# Substitutions in a minibinder against nucleoside diphosphate kinase

The target is a eumetazoan nucleoside diphosphate kinase.

Target sequence: MAELKERTFIAIKPDGVQRAIIGEVIKRFEMKGFKLVGMKMLHASEDLLMKHYVDLKDRPFFPTLINYMRSGPVVAMVWEGKGVVKTGRVMLGETNPADSKPGTIRGDFCIDVSKNIIHGSDSVESANKEISLWFKDDELVNYTSCAFSWLY

Starting binder: QSRYAGLSPAERRREMRRERALNPEVIRSFRAALIASERGAELPDLEFEAYLDFISIQGIWHRFSEEDQARIRRRAR

Predicted complex (target, then binder):
């Protein structure tokens, strides 16, 4: 995959949607220079979530996790750009908000260590798997940003 | 809670009891996973995040010992 066409999956969880942070997340990724290539708000199906969390199916918390992720709408997004997987996770901040730096999403919007309002792919491999699971090919768009030559 | 949508009050109470009954097991399994991770076993980020989600859903952060809370904070970095 070409370095500049790397993609990541970002999902705002039900509590993040209720916190009304959708616009701020989008703003931060755009200001960094990443290109939005897919976005939808959905009430995730049980089947989708069981596939997303398949590696955790034997954990005792699995039914509770599925029910939580179905408790309200989520916003799924695909962002494209150089190093977007690693940079996206840096922009989200550490999963413990107390250790997250100011200026990260979790550091700015989460107080409690357990409040984890947003998901970002942890690797290019995971990103590709998550994107293909959550998005159909026709829900992703290819386009050239006029800003490309100013970023790279 | 919207995760209980469509349930009668009695059905909701039963589901809440079932979920709370998992708390001791999840606390033990998370502690074990954290200790194993400190000894070199893998604890994937998705699994770690899922444990944190469960803690948030159940409101049980305070049930972890100071030592276990410190383990969680170290892993979260």

All structures and binding outcomes here are computed predictions; none has been measured.

## 1. Ser29Met/Phe48Tyr/Tyr51Gln

In the starting binder, our first baseline, Tyr51 on helix 2 rests against target Phe61, Phe48 grazes target Thr95, and Ser29 on helix 1 has no steady partner. Bearing these substitutions, the binder is predicted to bind far less strongly. No reliable complex emerges. Losing the aromatic contact with Phe61 is a plausible cause, but the three changes cannot be separated.

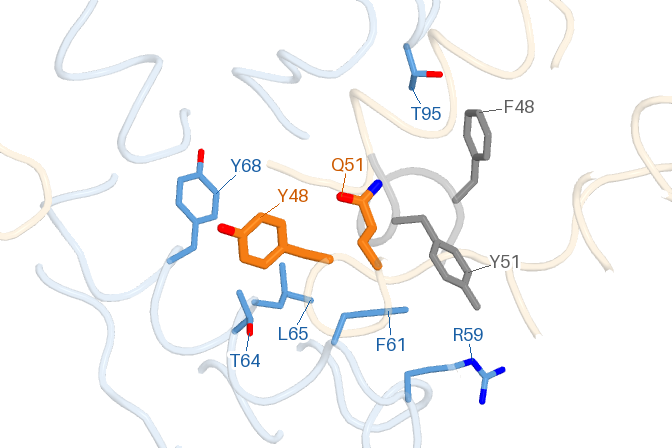
Tyr51Gln and Phe48Tyr overlaid on the baseline pose near target Phe61 and Thr95, with old side chains gray, new ones orange and target residues blue. In every panel, a dashed line is a polar contact in that particular model; the description keeps to bonds found in a majority of the models.

## 2. Glu25Leu

Binder Glu25, on helix 1, lies against Pro60 in a target loop. If Glu25Leu is tested, it should come out about level with the baseline, which stays. Leucine keeps the proline contact, while binder Ser2 and Arg3 lose their packing against target Ser71 and Asn67. A more hydrophobic side chain here seems insufficient by itself.

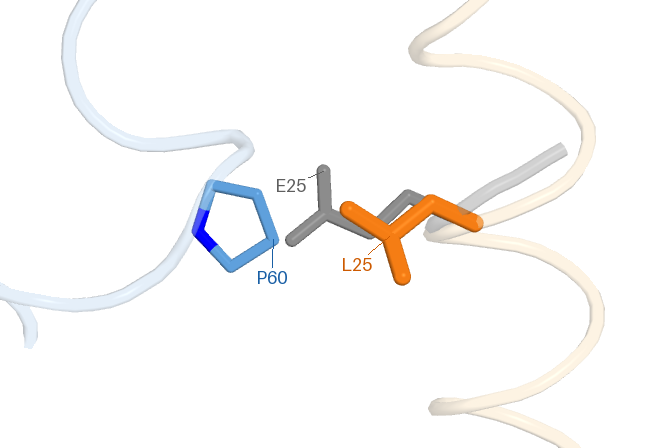
Glu25Leu beside target Pro60.

## 3. Leu46Val/Ile57Val

Near opposite ends of binder helix 2, Leu46 meets target Tyr53 and Ile57 meets target Thr64 and Tyr68. Once both become valine, binding is expected to fall sharply. The variant cannot be placed with confidence. Each side chain loses a carbon, and valine suits a helix less well than leucine, so either packing or helix stability may suffer.

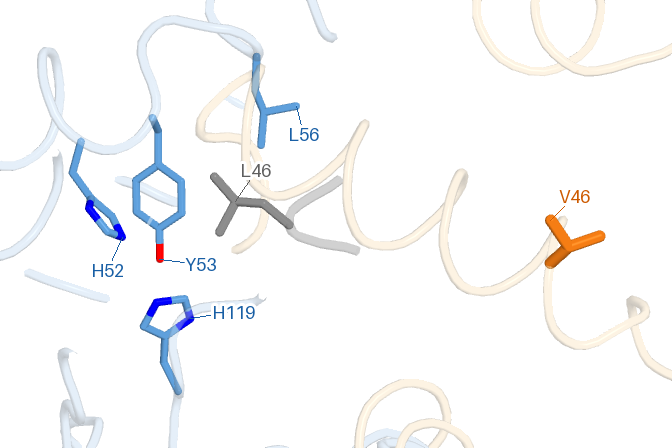
Leu46Val overlaid on the baseline pose among target His52, Tyr53, Leu56 and His119.

## 4. Glu19Tyr

Glu19, on binder helix 1, only brushes target Thr64 and Asn67. In the prediction, Glu19Tyr leaves binding essentially as it is, and it is not kept. The tyrosine settles against Thr64, and binder Glu47 adds packing with target Arg59. Binder Ser2, however, loses packing with target Ser71, and Ser56 its hydrogen bond to target Lys115, so gains and losses may cancel.

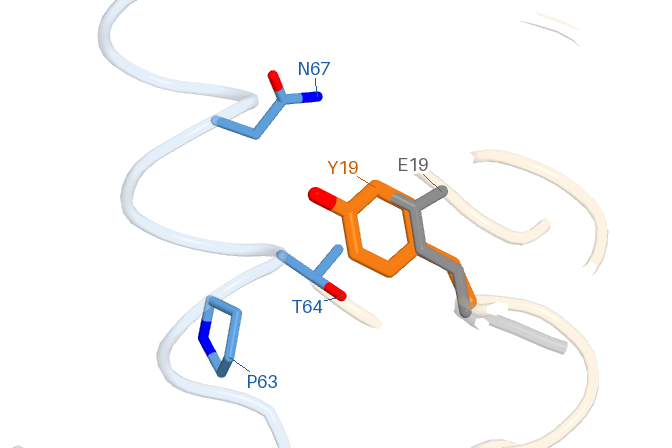
Glu19Tyr with target Pro63, Thr64 and Asn67.

## 5. Leu52Pro

Leu52 sits midway along binder helix 2, against target Thr95. With proline here, the binder is predicted to bind far more weakly. No convincing pose is found. Proline lacks the amide hydrogen that helical bonding needs, and probably distorts the helix carrying most of the interface.

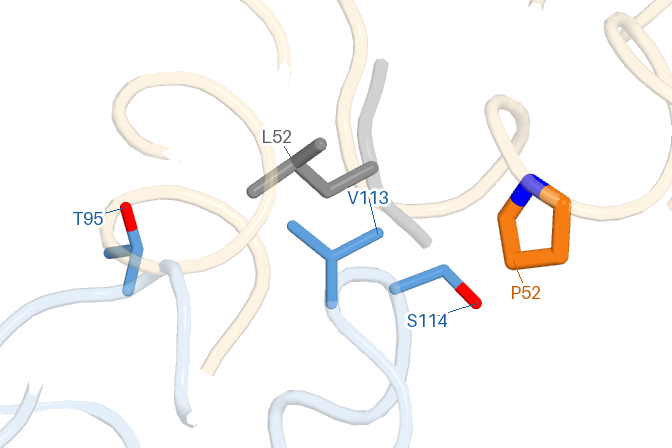
Leu52Pro overlaid on the baseline pose near target Thr95, Val113 and Ser114.

## 6. Ile57Ala

Binder Ile57 spans Thr64 and Tyr68, one turn apart on a target helix. Ile57Ala is expected to come out behind the baseline. Alanine still touches Tyr68 but no longer reaches Thr64, and binder Ser2 loses its packing with target Ser71. The position appears to need bulk, consistent with the earlier variant containing Ile57Val.

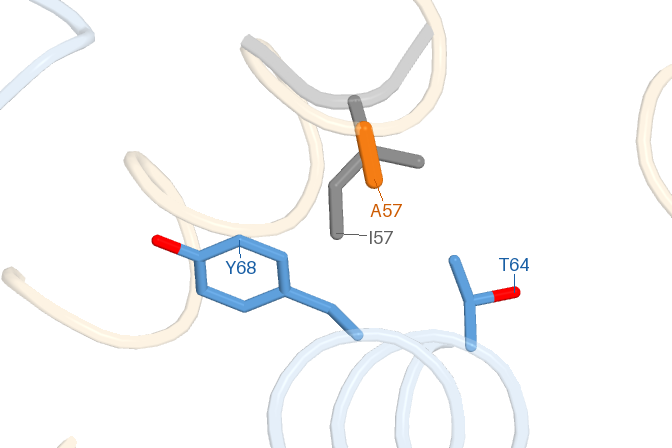
Ile57Ala facing target Thr64 and Tyr68.

## 7. Ala50Leu

The methyl group of Ala50, on binder helix 2, tucks against target Phe61 and Leu65. Once leucine takes its place, computed binding drops steeply. There is no trustworthy pose to inspect. The neighbors are hydrophobic, but the space is probably too tight for leucine, preventing the helix from seating.

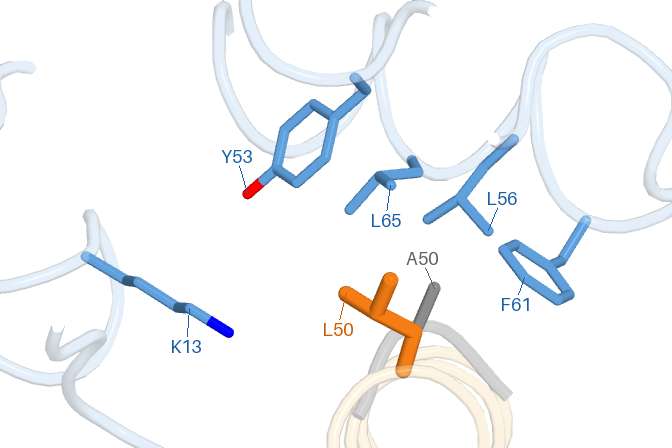
Ala50Leu among target Lys13, Tyr53, Leu56, Phe61 and Leu65.

## 8. Ser29Gln

Binder Ser29 makes no lasting contact with the target. As modelled, Ser29Gln strengthens binding, and this variant becomes the baseline. Glutamine reaches target Pro60, joining binder Leu22, Glu25 and Val26 around that ring. The extra reach apparently outweighs the packing lost between binder Ser56 and target Ser114, and between binder Ala76 and target Asn96.

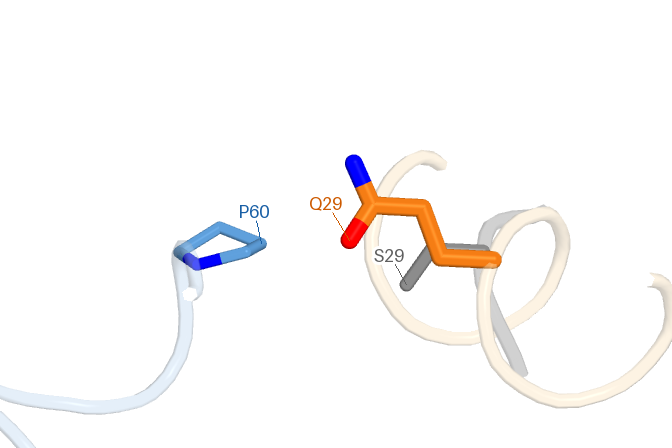
Ser29Gln beside target Pro60.

## 9. Glu25Leu/Arg63Gln

Binder Glu25 touches target Pro60, while Arg63, in a binder loop, has no steady partner. Bearing both substitutions, the binder is predicted to bind more strongly, and both join the baseline. Leu25 retains the Pro60 contact and Gln63 gains none, so the contacts do not explain the result. Since Glu25Leu alone was neutral, the gain could reflect Arg63Gln, the pair together, or leucine's new neighbor Gln29.

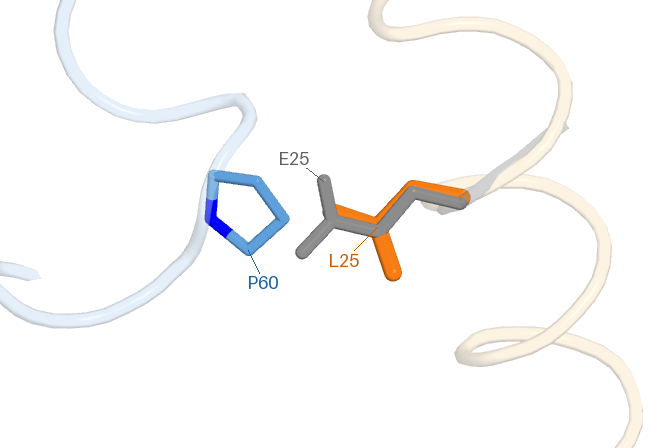
Glu25Leu next to target Pro60.

## 10. Arg73Lys

Arg73, on binder helix 3, skims target Asn96 and Asp99. If Arg73Lys is tested, predicted binding should roughly match the baseline, so arginine stays. Lysine donates a hydrogen bond to the backbone of target Asp108, and binder Trp61 picks up target Ile111. The charge is conserved, and the new bond may merely replace one to water.

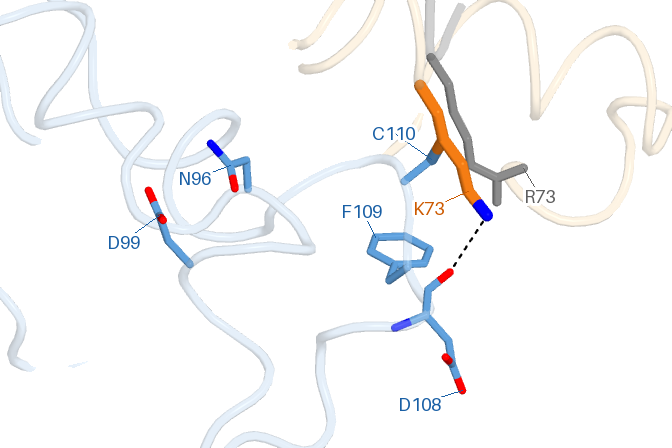
Arg73Lys with target Asn96, Asp99 and Asp108.

## 11. Val26Asn/Gln29Ile/Glu49Asn

Binder Val26 contacts target Pro60 and Phe61, and Gln29 contacts Pro60. Binder Glu49, initially paired with target Arg89, now forms a salt bridge with target Lys13 and a hydrogen bond with His119. Once all three are replaced, binding is expected to decrease greatly.

Asn26 and Ile29 keep their packing, with Asn26 adding a hydrogen bond to the Phe61 backbone, but Asn49 trades its partners for target Asn116. Binder Phe54 also leaves target Thr64, while Ser56 regains its bond to target Lys115. The lost carboxylate is the likeliest cause, although it is not isolated here.

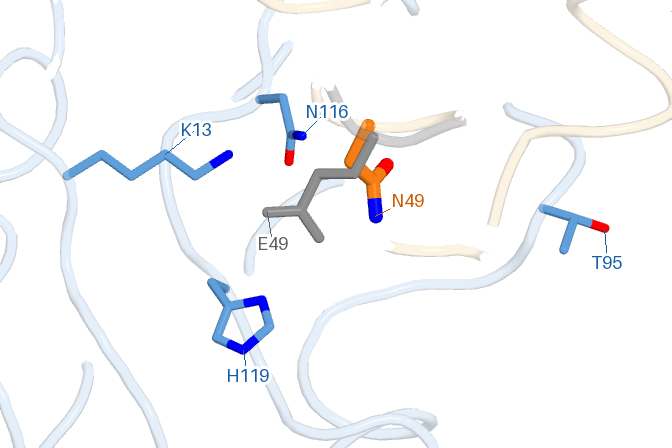
Glu49Asn among target Lys13, Thr95, Asn116 and His119.

## 12. Glu47Leu

Glu47, on binder helix 2, lies along target Leu56 and forms a salt bridge with target Arg59. In the prediction, Glu47Leu weakens binding. Leucine touches Leu56, Arg59 and Phe61 on the target, while binder Val26 slips off Pro60. Broader hydrophobic contact apparently cannot repay the lost charge pair.

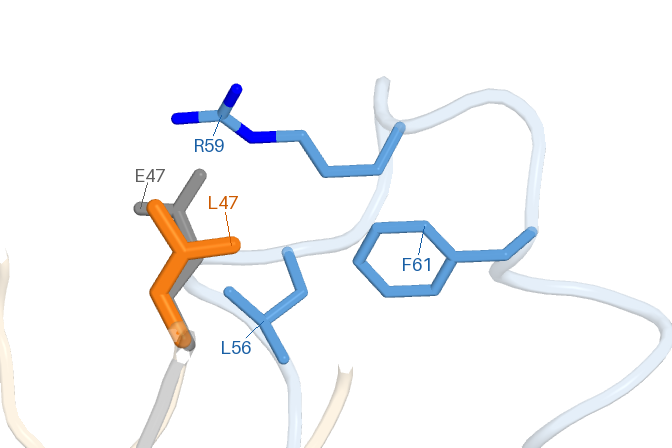
Glu47Leu with target Leu56, Arg59 and Phe61.

## 13. Glu47Ala

The baseline still has Glu47 against target Leu56 and Arg59. Bearing alanine instead, the binder is predicted to bind much less strongly. The methyl group scarcely reaches either residue, and a new hydrogen bond from binder Tyr51 to Arg59 does not compensate. Both charge and length seem to matter: leucine gives up one, alanine both.

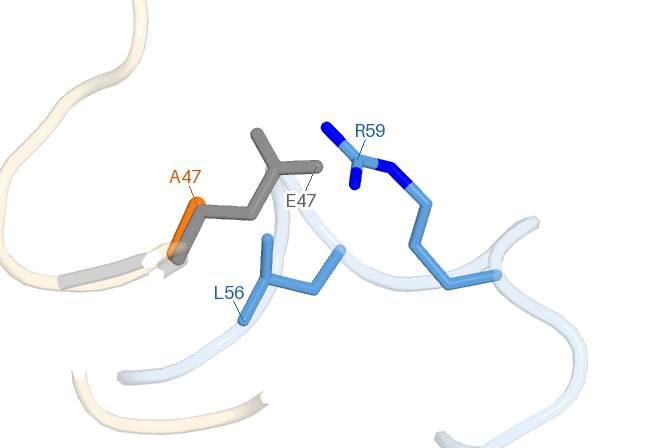
Glu47Ala with target Leu56 and Arg59.

## 14. Arg3Tyr/Val26Met/Gln29Met

Arg3, near the binder's N terminus, currently touches target Asn67 and Tyr68. Binder Val26 and Gln29 both meet target Pro60, and Val26 also meets Phe61. If tested, this variant is expected to trail the baseline. The methionines keep the same partners, while Tyr3 retains only Asn67. The lost Tyr68 contact or the cost of ordering flexible methionines could be responsible.

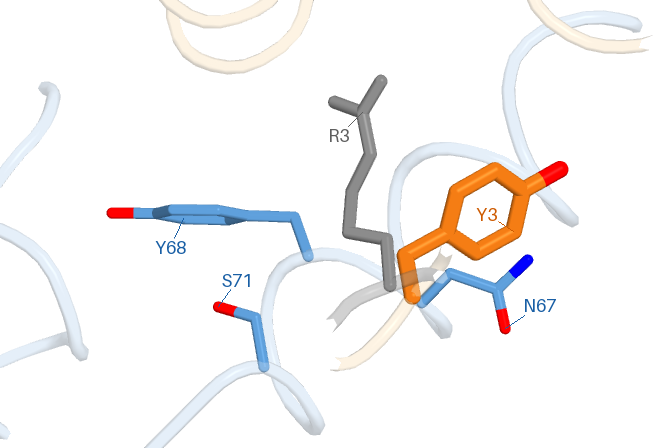
Arg3Tyr near target Asn67, Tyr68 and Ser71.

## 15. Glu19Asp/Trp61Thr/Ala76Lys

Binder Glu19 grazes target Thr64, Trp61 in the loop after helix 2 covers target Val113, and Ala76 on helix 3 again meets target Asn96. Once these are substituted, modelled binding falls far below the baseline.

The binder shifts: Thr61 contacts target Asp112 instead, Lys76 finds no steady partner, and Leu22 leaves target Pro60. Asp19 remains marginal. Removing the large indole may release an anchor, though the other substitutions could contribute.

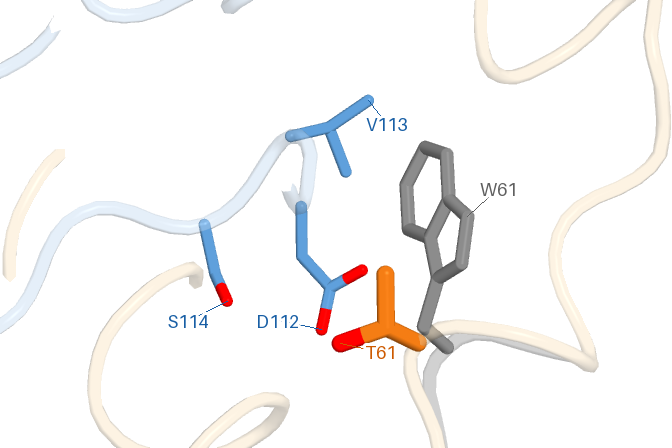
Trp61Thr beside target Asp112, Val113 and Ser114.

## 16. Pro24Ala/Asp45Ser/Ser56Ala

On binder helix 2, Asp45 forms a salt bridge with target Arg89 but also sits close to the like-charged target Asp122. Binder Ser56 hydrogen-bonds to the backbone of target Ser114, and Pro24 on helix 1 has no steady contact. As computed, the combination strengthens binding and becomes the baseline.

Ser45 hydrogen-bonds to Arg89 and stays against Asp122, while Ala56 still touches Ser114. Binder Glu49 and Leu52 gain contacts with target Thr95 and Asn96, respectively, and binder Arg3 leaves Asn67. Relief of charge repulsion is an attractive explanation, but the alanines may also stabilize their helices.

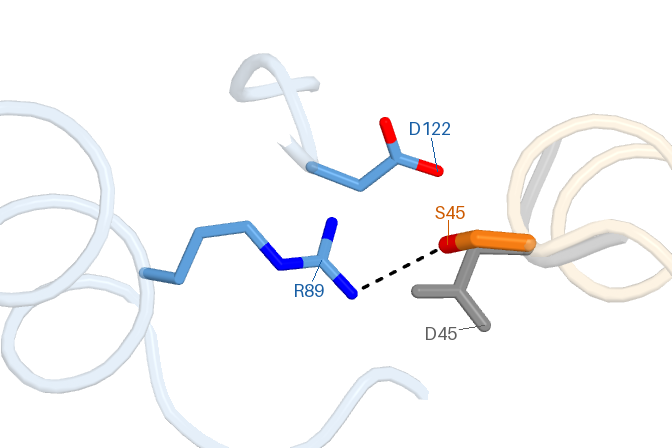
Asp45Ser with target Arg89 and Asp122.

## 17. Phe54Arg/Ala76Val

Phe54, on binder helix 2, lies against target Phe61 and Thr64, and binder Ala76 against target Asn96. Bearing this pair of substitutions, the binder is predicted to bind far less strongly, so the baseline stands.

Arg54 hydrogen-bonds to Thr64 but loses Phe61, and Val76 only brushes target Gly93. The pose moves, with binder Ser45 and Leu46 gaining contacts as Phe48, Glu49 and Leu52 all leave target Thr95. Placing a charge on a hydrophobic patch probably unseats the helix, although Ala76Val may share the blame.

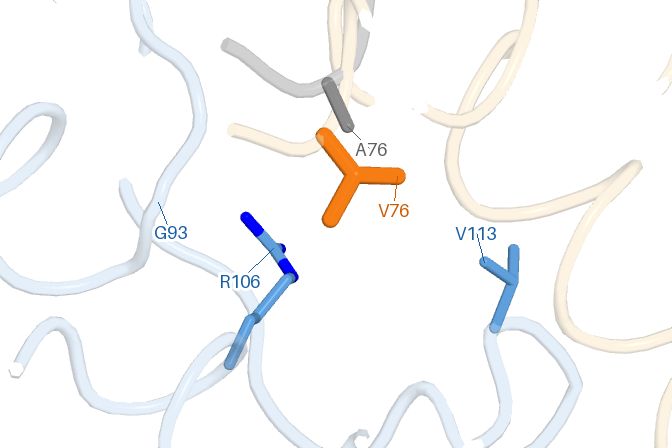
Ala76Val near target Gly93, Arg106 and Val113, with the previous binder overlaid on the new pose.

## The final design and what the target favors

The best design is variant 16, which carries Pro24Ala/Glu25Leu/Ser29Gln/Asp45Ser/Ser56Ala/Arg63Gln. It is predicted to bind far better than the start, with a confidently modelled interface.

Final binder: QSRYAGLSPAERRREMRRERALNALVIRQFRAALIASERGAELPSLEFEAYLDFIAIQGIWHQFSEEDQARIRRRAR

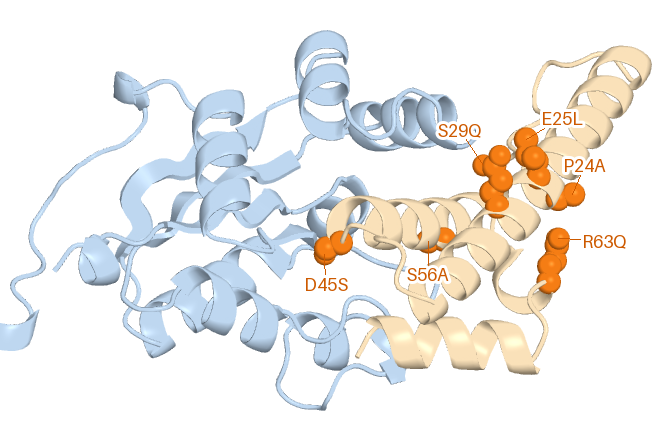
The final complex, with the target pale blue, the binder pale orange and side chains that differ from the start as orange spheres.

The predictions favor an unbroken helix 2 with a closely fitted hydrophobic face. That means a small residue at binder position 50 and a bulky one at 57, spanning target Thr64 and Tyr68. Binder Leu46 against target Tyr53, aromatic residues at 51 and 54 around target Phe61, and Trp61 over target Val113 also look worth keeping, though these were changed only in combinations. On helix 1, the predictions favor side chains long enough to surround target Pro60, notably glutamine at 29.

Among polar residues, they favor glutamate at binder position 47 for target Arg59, probably another at 49 for target Lys13 and His119, and possibly a neutral hydrogen-bonding residue at 45, between target Arg89 and Asp122. They argue against proline in the middle of helix 2, added bulk at 50, trimming 57, and trading the salt bridge at 47 for hydrophobic contact.